# Nanobody design against an NAD(P)-binding domain-containing protein

The target is an NAD(P)-binding domain-containing protein from Pseudomonadota.

Target sequence: MTTLFIAGASGLVGGRALALALADARVTRVIAPTRRPLLAHASLENPRLEALIDDAAPEGWRADGAICALGTTRKVAGSDAAFRAVDHDLVLAIAQRLRGAGVQRFTLVSSVGADPRSRVLYTRTKGEVEEAIGRLGFPSLTILRPGFLEGERAEYRPFERVVGAVLRLAGPVLPRSARVSPVSTVARLAVETAIAGSTGTRIIGPGEIAE

Starting nanobody, numbered sequentially along the chain: QVQLVESGGGLVQAGDSLRLSCAASGRLSSRGLRAWFRQAPGKEREFVAAIVWDIGLTYYADSVRGRFTISKDNAKNTVNLRMNSLKSEDTAIYYCAANEGGGRALTADPNDYDYWGQGTQVTVSS

The two are predicted to dock like this:
């Protein structure tokens, strides 16, 4: 019987992970903070994200496993600083609170190409947050590095759909780092590793996700 | 083009049961929500029930939990709402709705649904 914490439950991967967690017989309680309310469910606690962060009490952070699927882009965030505030500062703050509350298993949804020495803001930020979370000492840390995410998007753009279809058809012949990452597979791996992830640190890239 | 067509509405007595159906045509994401909303006279459209199509996870508004059951029929591409122990407060136009998923998971906000049916009237008399 497992309590899970899910950050980013309104997003593409996080929303799917929430649905999978709520449908999983092993999971009896999910804490999923969001800015906007989610559909109510008997197993779901859905606090406002800002209220949870401001509250010093550790009870709202106690869980057996956690998934952080928070993320934005520079374009959506509007500036470098706004992007880093979410993809680095907020992610790290949440991980720190969860570690302090005794969470044993942490799964981070990062990105292929994450590298703290990258000259590209996106991959550098992802790499820096991976490194910082790695120093927190979670007994079980899983870092998922999906590539191009394939899923049903409300804001679909025609070029991205065509590219996704081409990459899916060519999957076995592409380099592992260029393979499409199905949103459902990323979410399923996040839930599985938050429930039963092995001791130590594991990095799972696009090739292994595509399998 | 996606189209949603509701059926099964009507006039019933309090305590009765009724079954609504919503047939979808066109292509909808299997990972999205199929949902029922309702709108009583003079009130805003409110969430009733939803199902995540591929995994079958269901949600219910508190006012209908235990009395209503949402279900699906994959072969007919149909979502159903079985309504038991109907009350006069259940009188409304019932709308079928669907979204494509893709980051809009698990929402009761009508603005996060992409497709809507025209509605079917349910009237519960005392």
């Amino acid at each position: 019987m497992t309590t899970l914490f899910i950050a980013g439950a309104s997003g593409l991967v996080g929303g799917r992970a929430l649905a999978l967690a709520l449908a999983d017989a092993r999971v009896t309680r999910v804490i999923a903070p969001t800015r906007r309310p989610l559909l109510a469910h008997a197993s779901l606690e859905n606090p406002r994200l800002e209220a949870l962060i401001d509250d010093a009490a550790p009870e709202g952070w106690r869980a057996d496993g956690a998934i952080c699927a928070l993320g934005t882009t520079r374009k959506v965030a509007g500036s470098d600083a706004a992007f880093r505030a979410v993809d680095h500062d907020l992610v790290l703050a949440i991980a720190q609170r969860l570690r302090g509350a005794g969470v044993q298993r942490f799964t981070l949804v990062s990105s292929v190409g994450a590298d703290p020495r990258s000259r590209v803001l996106y991959t550098r930020t992802k790499g820096e947050v991976e490194e910082a979370i790695g120093r927190l000492g979670f007994p079980s840390l899983t870092i998922l590095r999906p590539g191009f995410l394939e899923g049903e998007r409300a804001e679909y753009r025609p070029f991205e759909r065509v590219v996704g279809a081409v990459l899916r058809l060519a999957g076995p012949v592409l380099p592992r780092s260029a393979r499409v990452s199905p949103v459902s597979t990323v979410a399923r791996l996040a839930v599985e590793t938050a429930i039963a992830g092995s001791t130590g640190t594991r990095i799972i890239g696009p090739g292994e996700i595509a399998e | 083009q996606v189209q949603l067509v509701e059926s099964g509405g009507g006039l019933v007595q309090a305590g009765d049961s009724l079954r609504l159906s919503c047939a979808a045509s066109g292509r909808l994401s299997s990972r999205g929500l199929r949902a029922w909303f309702r709108q009583a006279p003079g009130k805003e459209r409110e969430f009733v029930a939803a199902i995540v199509w591929d995994i079958g996870l269901t949600y219910y508004a508190d006012s209908v939990r235990g009395r209503f059951t949402i279900s699906k029929d994959n072969a007919k591409n149909t979502v159903n709402l079985r309504m038991n122990s109907l009350k006069s407060e259940d009188t409304a136009i019932y709308y079928c709705a669907a979204n494509e998923g893709g980051g809009r998971a698990l929402t009761a906000d009508p603005n996060d649904y992409d497709y809507w049916g025209q509605g079917t009237q349910v009237t519960v008399s005392s």

All structures and effects on binding described here are computed predictions, not measurements.

1. The first candidate combines R31G in the nanobody's CDR1 with R104N in CDR3. R31 forms a salt bridge with target E152 and a hydrogen bond with S184, and lies against the like-charged R16; R104 has no consistent target contact. The pair is predicted to impair binding, so the starting design remains the parent sequence. G31 only grazes R16 and E152, while N104 meets target S10. Losing the side chain at 31 may be costly, but the two effects cannot be separated.

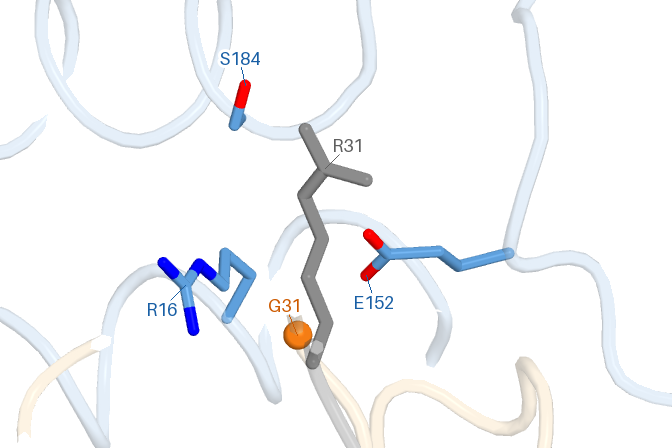
R31G beside target R16, E152 and S184, with the old side chain in gray, the new one in orange and target residues in blue. Throughout, dashed lines are the polar contacts of just the one model drawn; the text goes by what most predictions agree on, which may be fewer bonds.

2. Two CDR2 replacements, I55D and T58S, are tested together. I55 rests on target A19, and T58 just reaches H41. Predicted affinity is far lower, and the parent sequence stays. No reliable binding arrangement emerges to explain this, though a carboxylate is plausibly a poor partner for the nonpolar helix surface at A19.

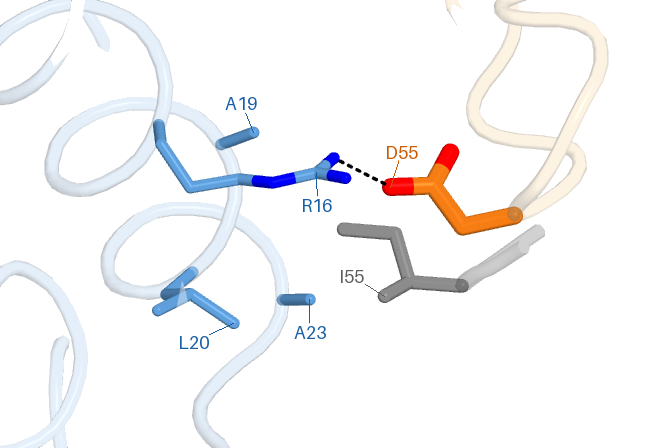
I55D with target R16, A19, L20 and A23.

3. G102L adds a side chain to a CDR3 glycine whose backbone hydrogen-bonds to that of target E152. The candidate ranks about level with the parent sequence and is not adopted. L102 lacks that bond and only brushes target L12, G151, R153 and V183, suggesting that the bond is dispensable or that these light contacts offset its loss.

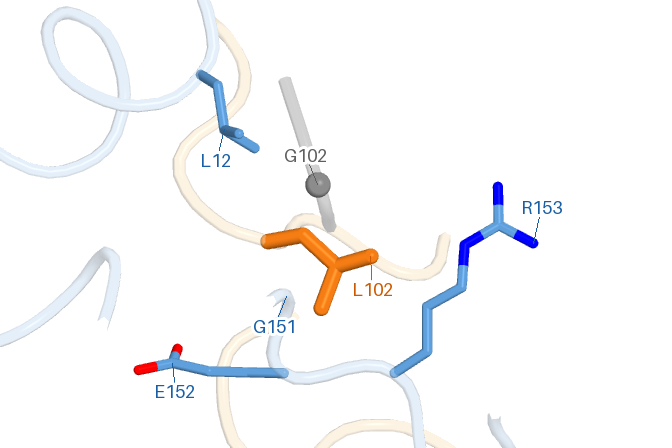
G102L with target L12, G151, E152 and R153.

4. A50S adds a hydroxyl to a CDR2 residue in marginal contact with target L39. It is expected to hurt considerably and is discarded. S50 is just as marginal, but the nanobody shifts on the target and its L106 loses contact with A19. A polar group may be hard to accommodate beside the nonpolar residues that hold L39.

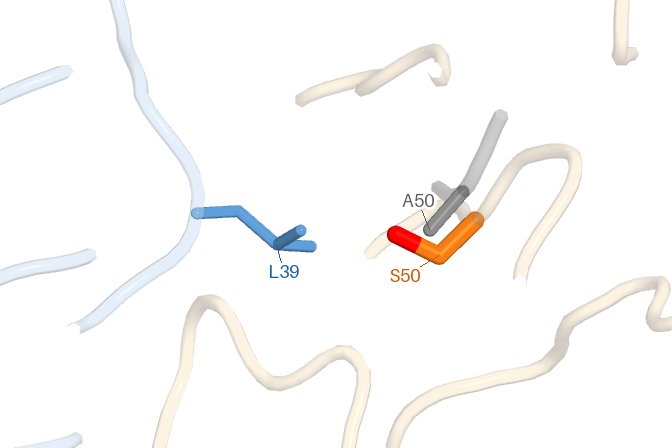
A50S with target L39.

5. R31E reverses the charge of the CDR1 residue that contacts target R16, E152 and S184. This replacement is predicted to improve binding, and the candidate becomes the parent sequence. E31 gives up the E152 salt bridge but still lies against R16 and hydrogen-bonds to S184. Relief of the repulsion between two arginines probably outweighs the lost bridge.

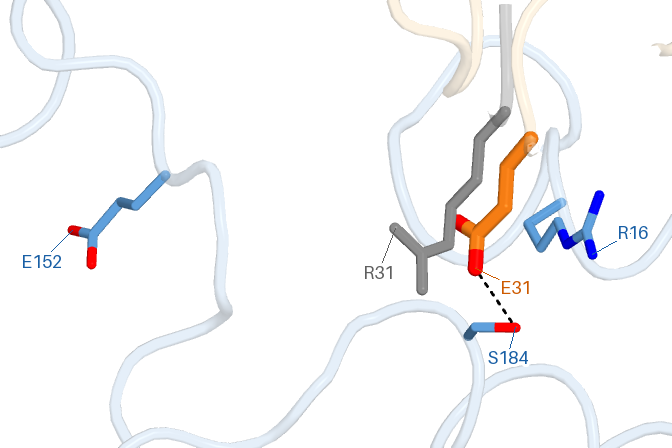
R31E with target R16, E152 and S184.

6. T107P and D112F both alter CDR3, where T107 lightly touches target R36 and L39 and D112 forms a salt bridge with R36. The candidate ranks far worse and is dropped. Its position on the target is too uncertain to assign contacts. Proline restricts the backbone and phenylalanine cannot form the salt bridge, so either could be responsible.

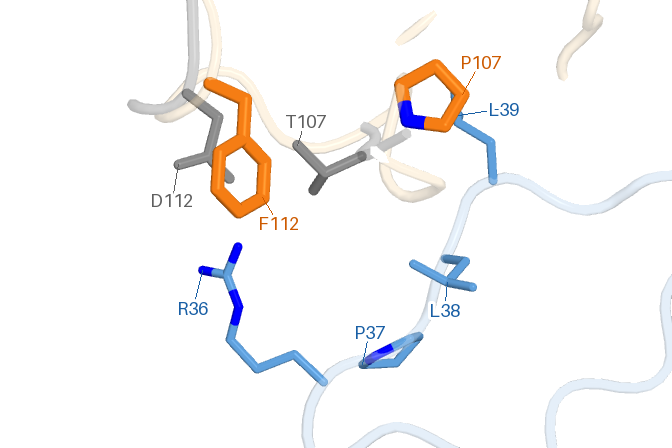
T107P and D112F, overlaid on the parent sequence's pose, with target R36, P37, L38 and L39.

7. T107V exchanges the hydroxyl of the same threonine, at the fringe of target R36 and L39, for a methyl group. Predicted affinity is lower, so T107 stays. V107 skims R36, L38 and L39, which does not explain the decline. The hydroxyl may help support the loop's shape.

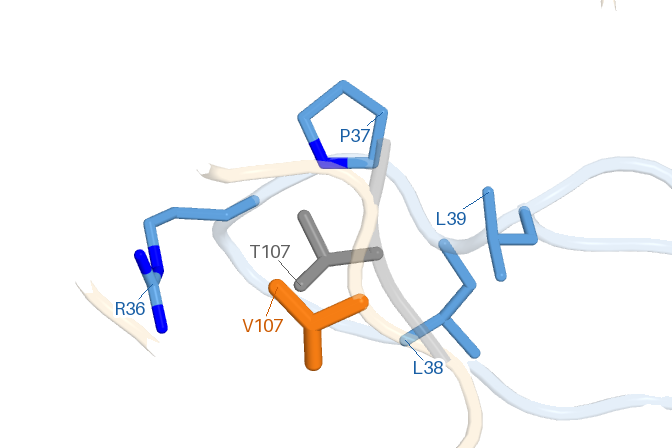
T107V with target R36, P37, L38 and L39.

8. L57F in CDR2 is paired with L106A in CDR3. In the parent sequence, L57 contacts target A19 and L22, while L106 contacts L18 and shares a backbone hydrogen bond with L39. Together the replacements are expected to hurt, and neither is kept. F57 lies against L22, A23 and H41 but leaves A19. A106 retains the backbone bond and touches L39 but no longer reaches L18. Poorer coverage of this target helix, from either replacement, is a likely cause.

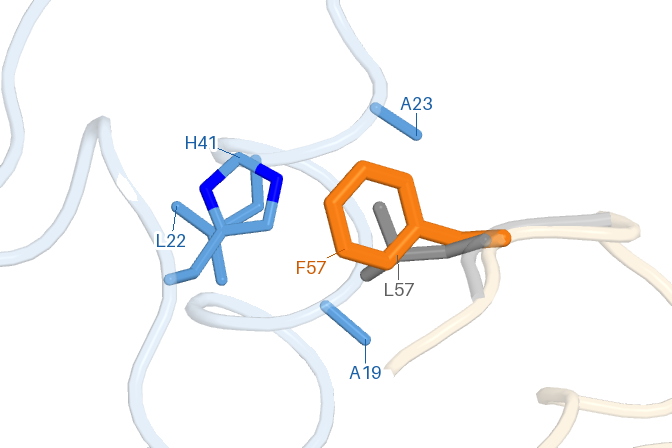
L57F with target A19, L22, A23 and H41.

9. E31D shortens the acidic CDR1 side chain that lies against target R16 and hydrogen-bonds to S184. Predicted affinity is essentially unchanged, and the parent sequence retains E31. D31 keeps the R16 contact without the S184 bond, which suggests that this bond contributes little.

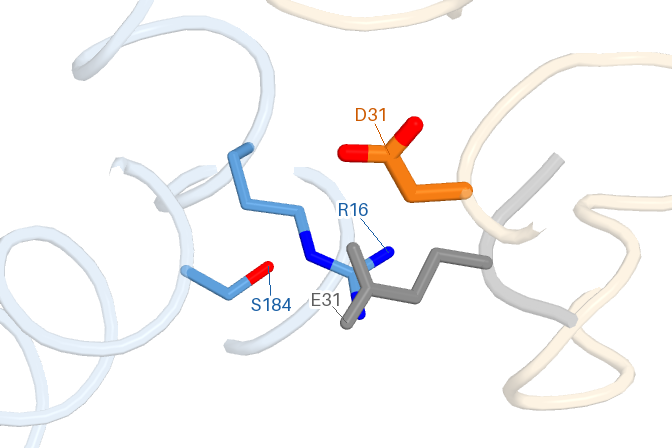
E31D with target R16 and S184.

10. The next candidate carries E31H and L106W. E31 contacts target R16 and S184; L106 contacts L18 and bonds through its backbone to L39. The combination is predicted to improve binding, and both replacements enter the parent sequence. H31 stays against R16 without the S184 bond. W106 preserves the L39 backbone bond, covers target G15 and A19, and hydrogen-bonds to the G15 backbone. A broad indole ring should suit the space these small helix residues leave, although its contribution is not isolated from that of H31.

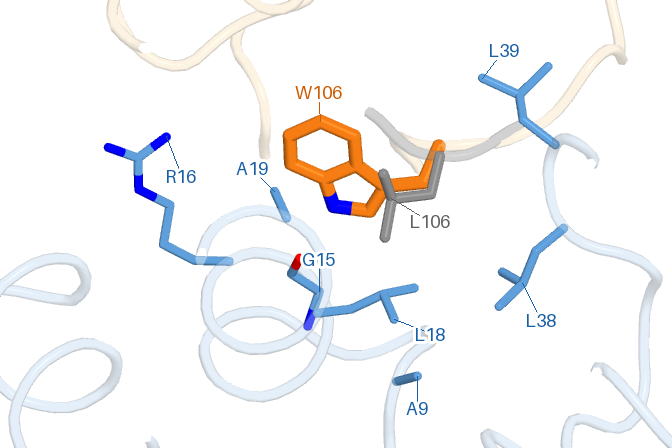
L106W with target A9, G15, R16, L18, A19, L38 and L39.

11. L33W enlarges a CDR1 residue that makes only slight contact with target L39. The candidate ranks much worse and is set aside. W33 finds no lasting target contact. Nanobody H31 gains a hydrogen bond to R16 and I55 gains contact with it, but the W106 backbone bond to L39 disappears, as do the salt bridges from D109 and D112 to target R36. The bulky ring probably displaces CDR3.

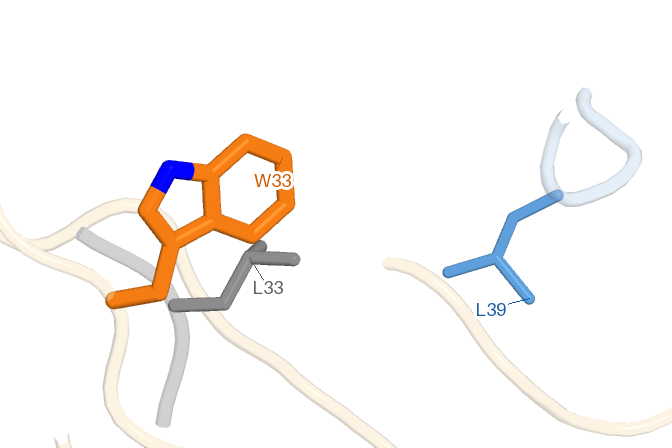
L33W with target L39.

12. L57I moves the branch point of the CDR2 side chain that spans target A19, L22 and A23. Predicted affinity is much lower, and leucine is retained. I57 touches L22 and A23 but, like F57 earlier, misses A19. Shape therefore seems to matter here beyond hydrophobicity, though one lost contact may not explain so large a drop.

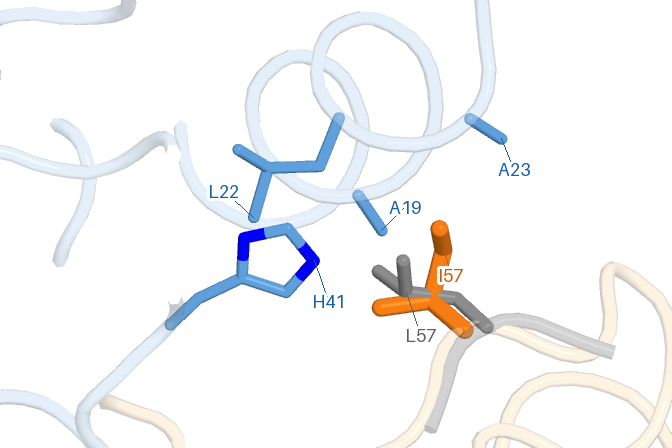
L57I with target A19, L22, A23 and H41.

13. H31E is combined with I55Q. H31 lies against target R16, and I55 against A19 and L20. The pair is predicted to impair binding severely, leaving the parent sequence unchanged. The model yields no dependable placement. Because E31 is accommodated in an earlier parent sequence, suspicion falls on the polar Q55, in line with the candidate carrying D55. Neither replacement at 55 is tested alone, however.

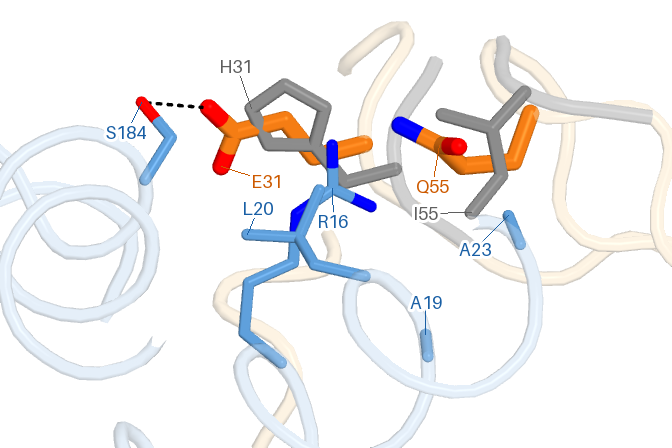
H31E and I55Q with target R16, A19, L20, A23 and S184.

14. G103R places a long, basic side chain on a CDR3 glycine that grazes target S10, G11 and L12. It is expected to help and is carried into the parent sequence. R103 lies along G11, L12 and E155 and forms a salt bridge with E155, while nanobody R104 gains a backbone hydrogen bond with S10. These additions apparently outweigh the closeness of R103 to the like-charged target R157.

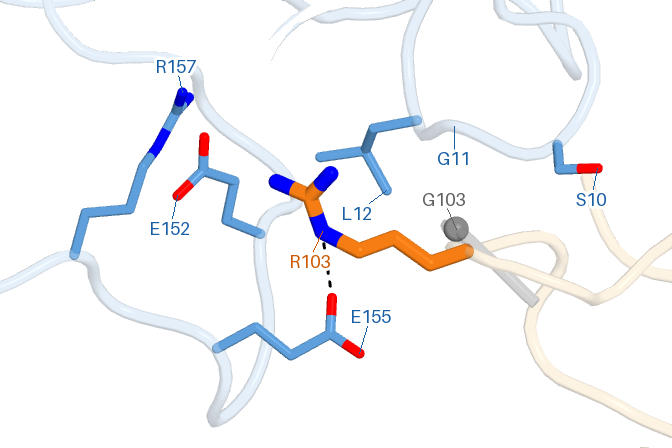
G103R with target S10, G11, L12, E152, E155 and R157.

15. V52G removes a CDR2 side chain that only just reaches target R16. The candidate ranks far worse, so V52 stays. G52 has no persistent target contact, but so small a loss hardly explains the result. Valine may instead brace CDR2, which glycine would leave more flexible.

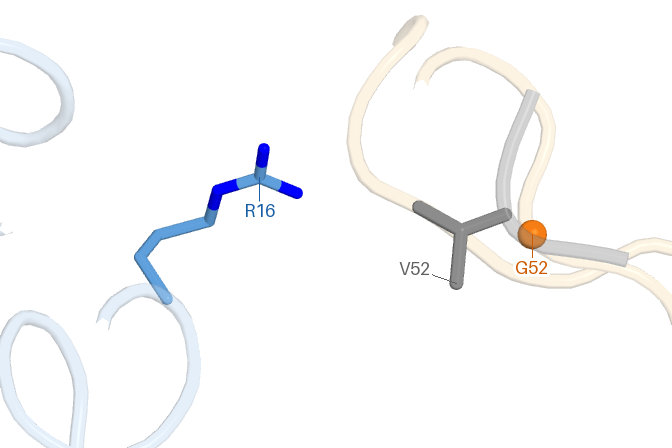
V52G with target R16.

The best design overall is candidate 14, which differs from the start by R31H, G103R and L106W. It ranks far better than the starting nanobody, and its interface is predicted with confidence.

Final sequence: QVQLVESGGGLVQAGDSLRLSCAASGRLSSHGLRAWFRQAPGKEREFVAAIVWDIGLTYYADSVRGRFTISKDNAKNTVNLRMNSLKSEDTAIYYCAANEGGRRAWTADPNDYDYWGQGTQVTVSS

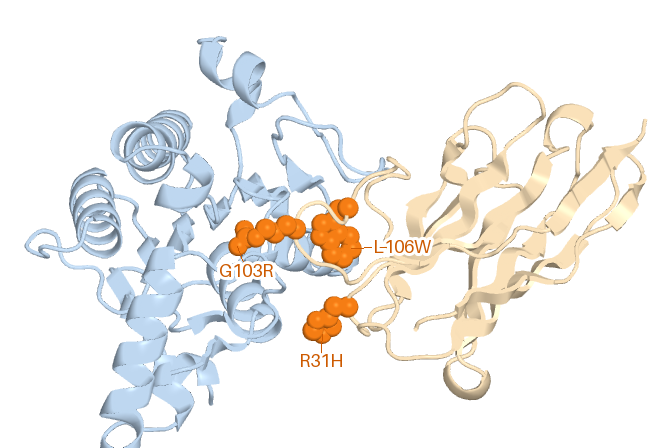
The final complex, with the target in pale blue, the nanobody in pale orange and side chains that differ from the start as orange spheres.

For this target, the predictions favor close nonpolar coverage of the helix bearing A19, L20, L22 and A23. The nanobody supplies it with I55, the specific shape of L57, and Y59. A large aromatic at 106 covers target G15 and A19 while its backbone bonds to L39, which nanobody F47 and Y59 also contact.

Around this core, the predictions favor complementary charge. Nanobody D54 pairs with target R16, and the best design adds histidine beside it at 31, where an acidic residue is also preferred to arginine. Arginine at 103 reaches target E155, with the backbone of 104 bonded to S10.

The predictions disfavor serine at nanobody position 50, tryptophan at 33, glycine at 52, isoleucine at 57, valine at 107 and, less certainly, polar residues at 55. Several of these positions have almost no contact with the target, so a light contact is not evidence that a residue can be freely replaced.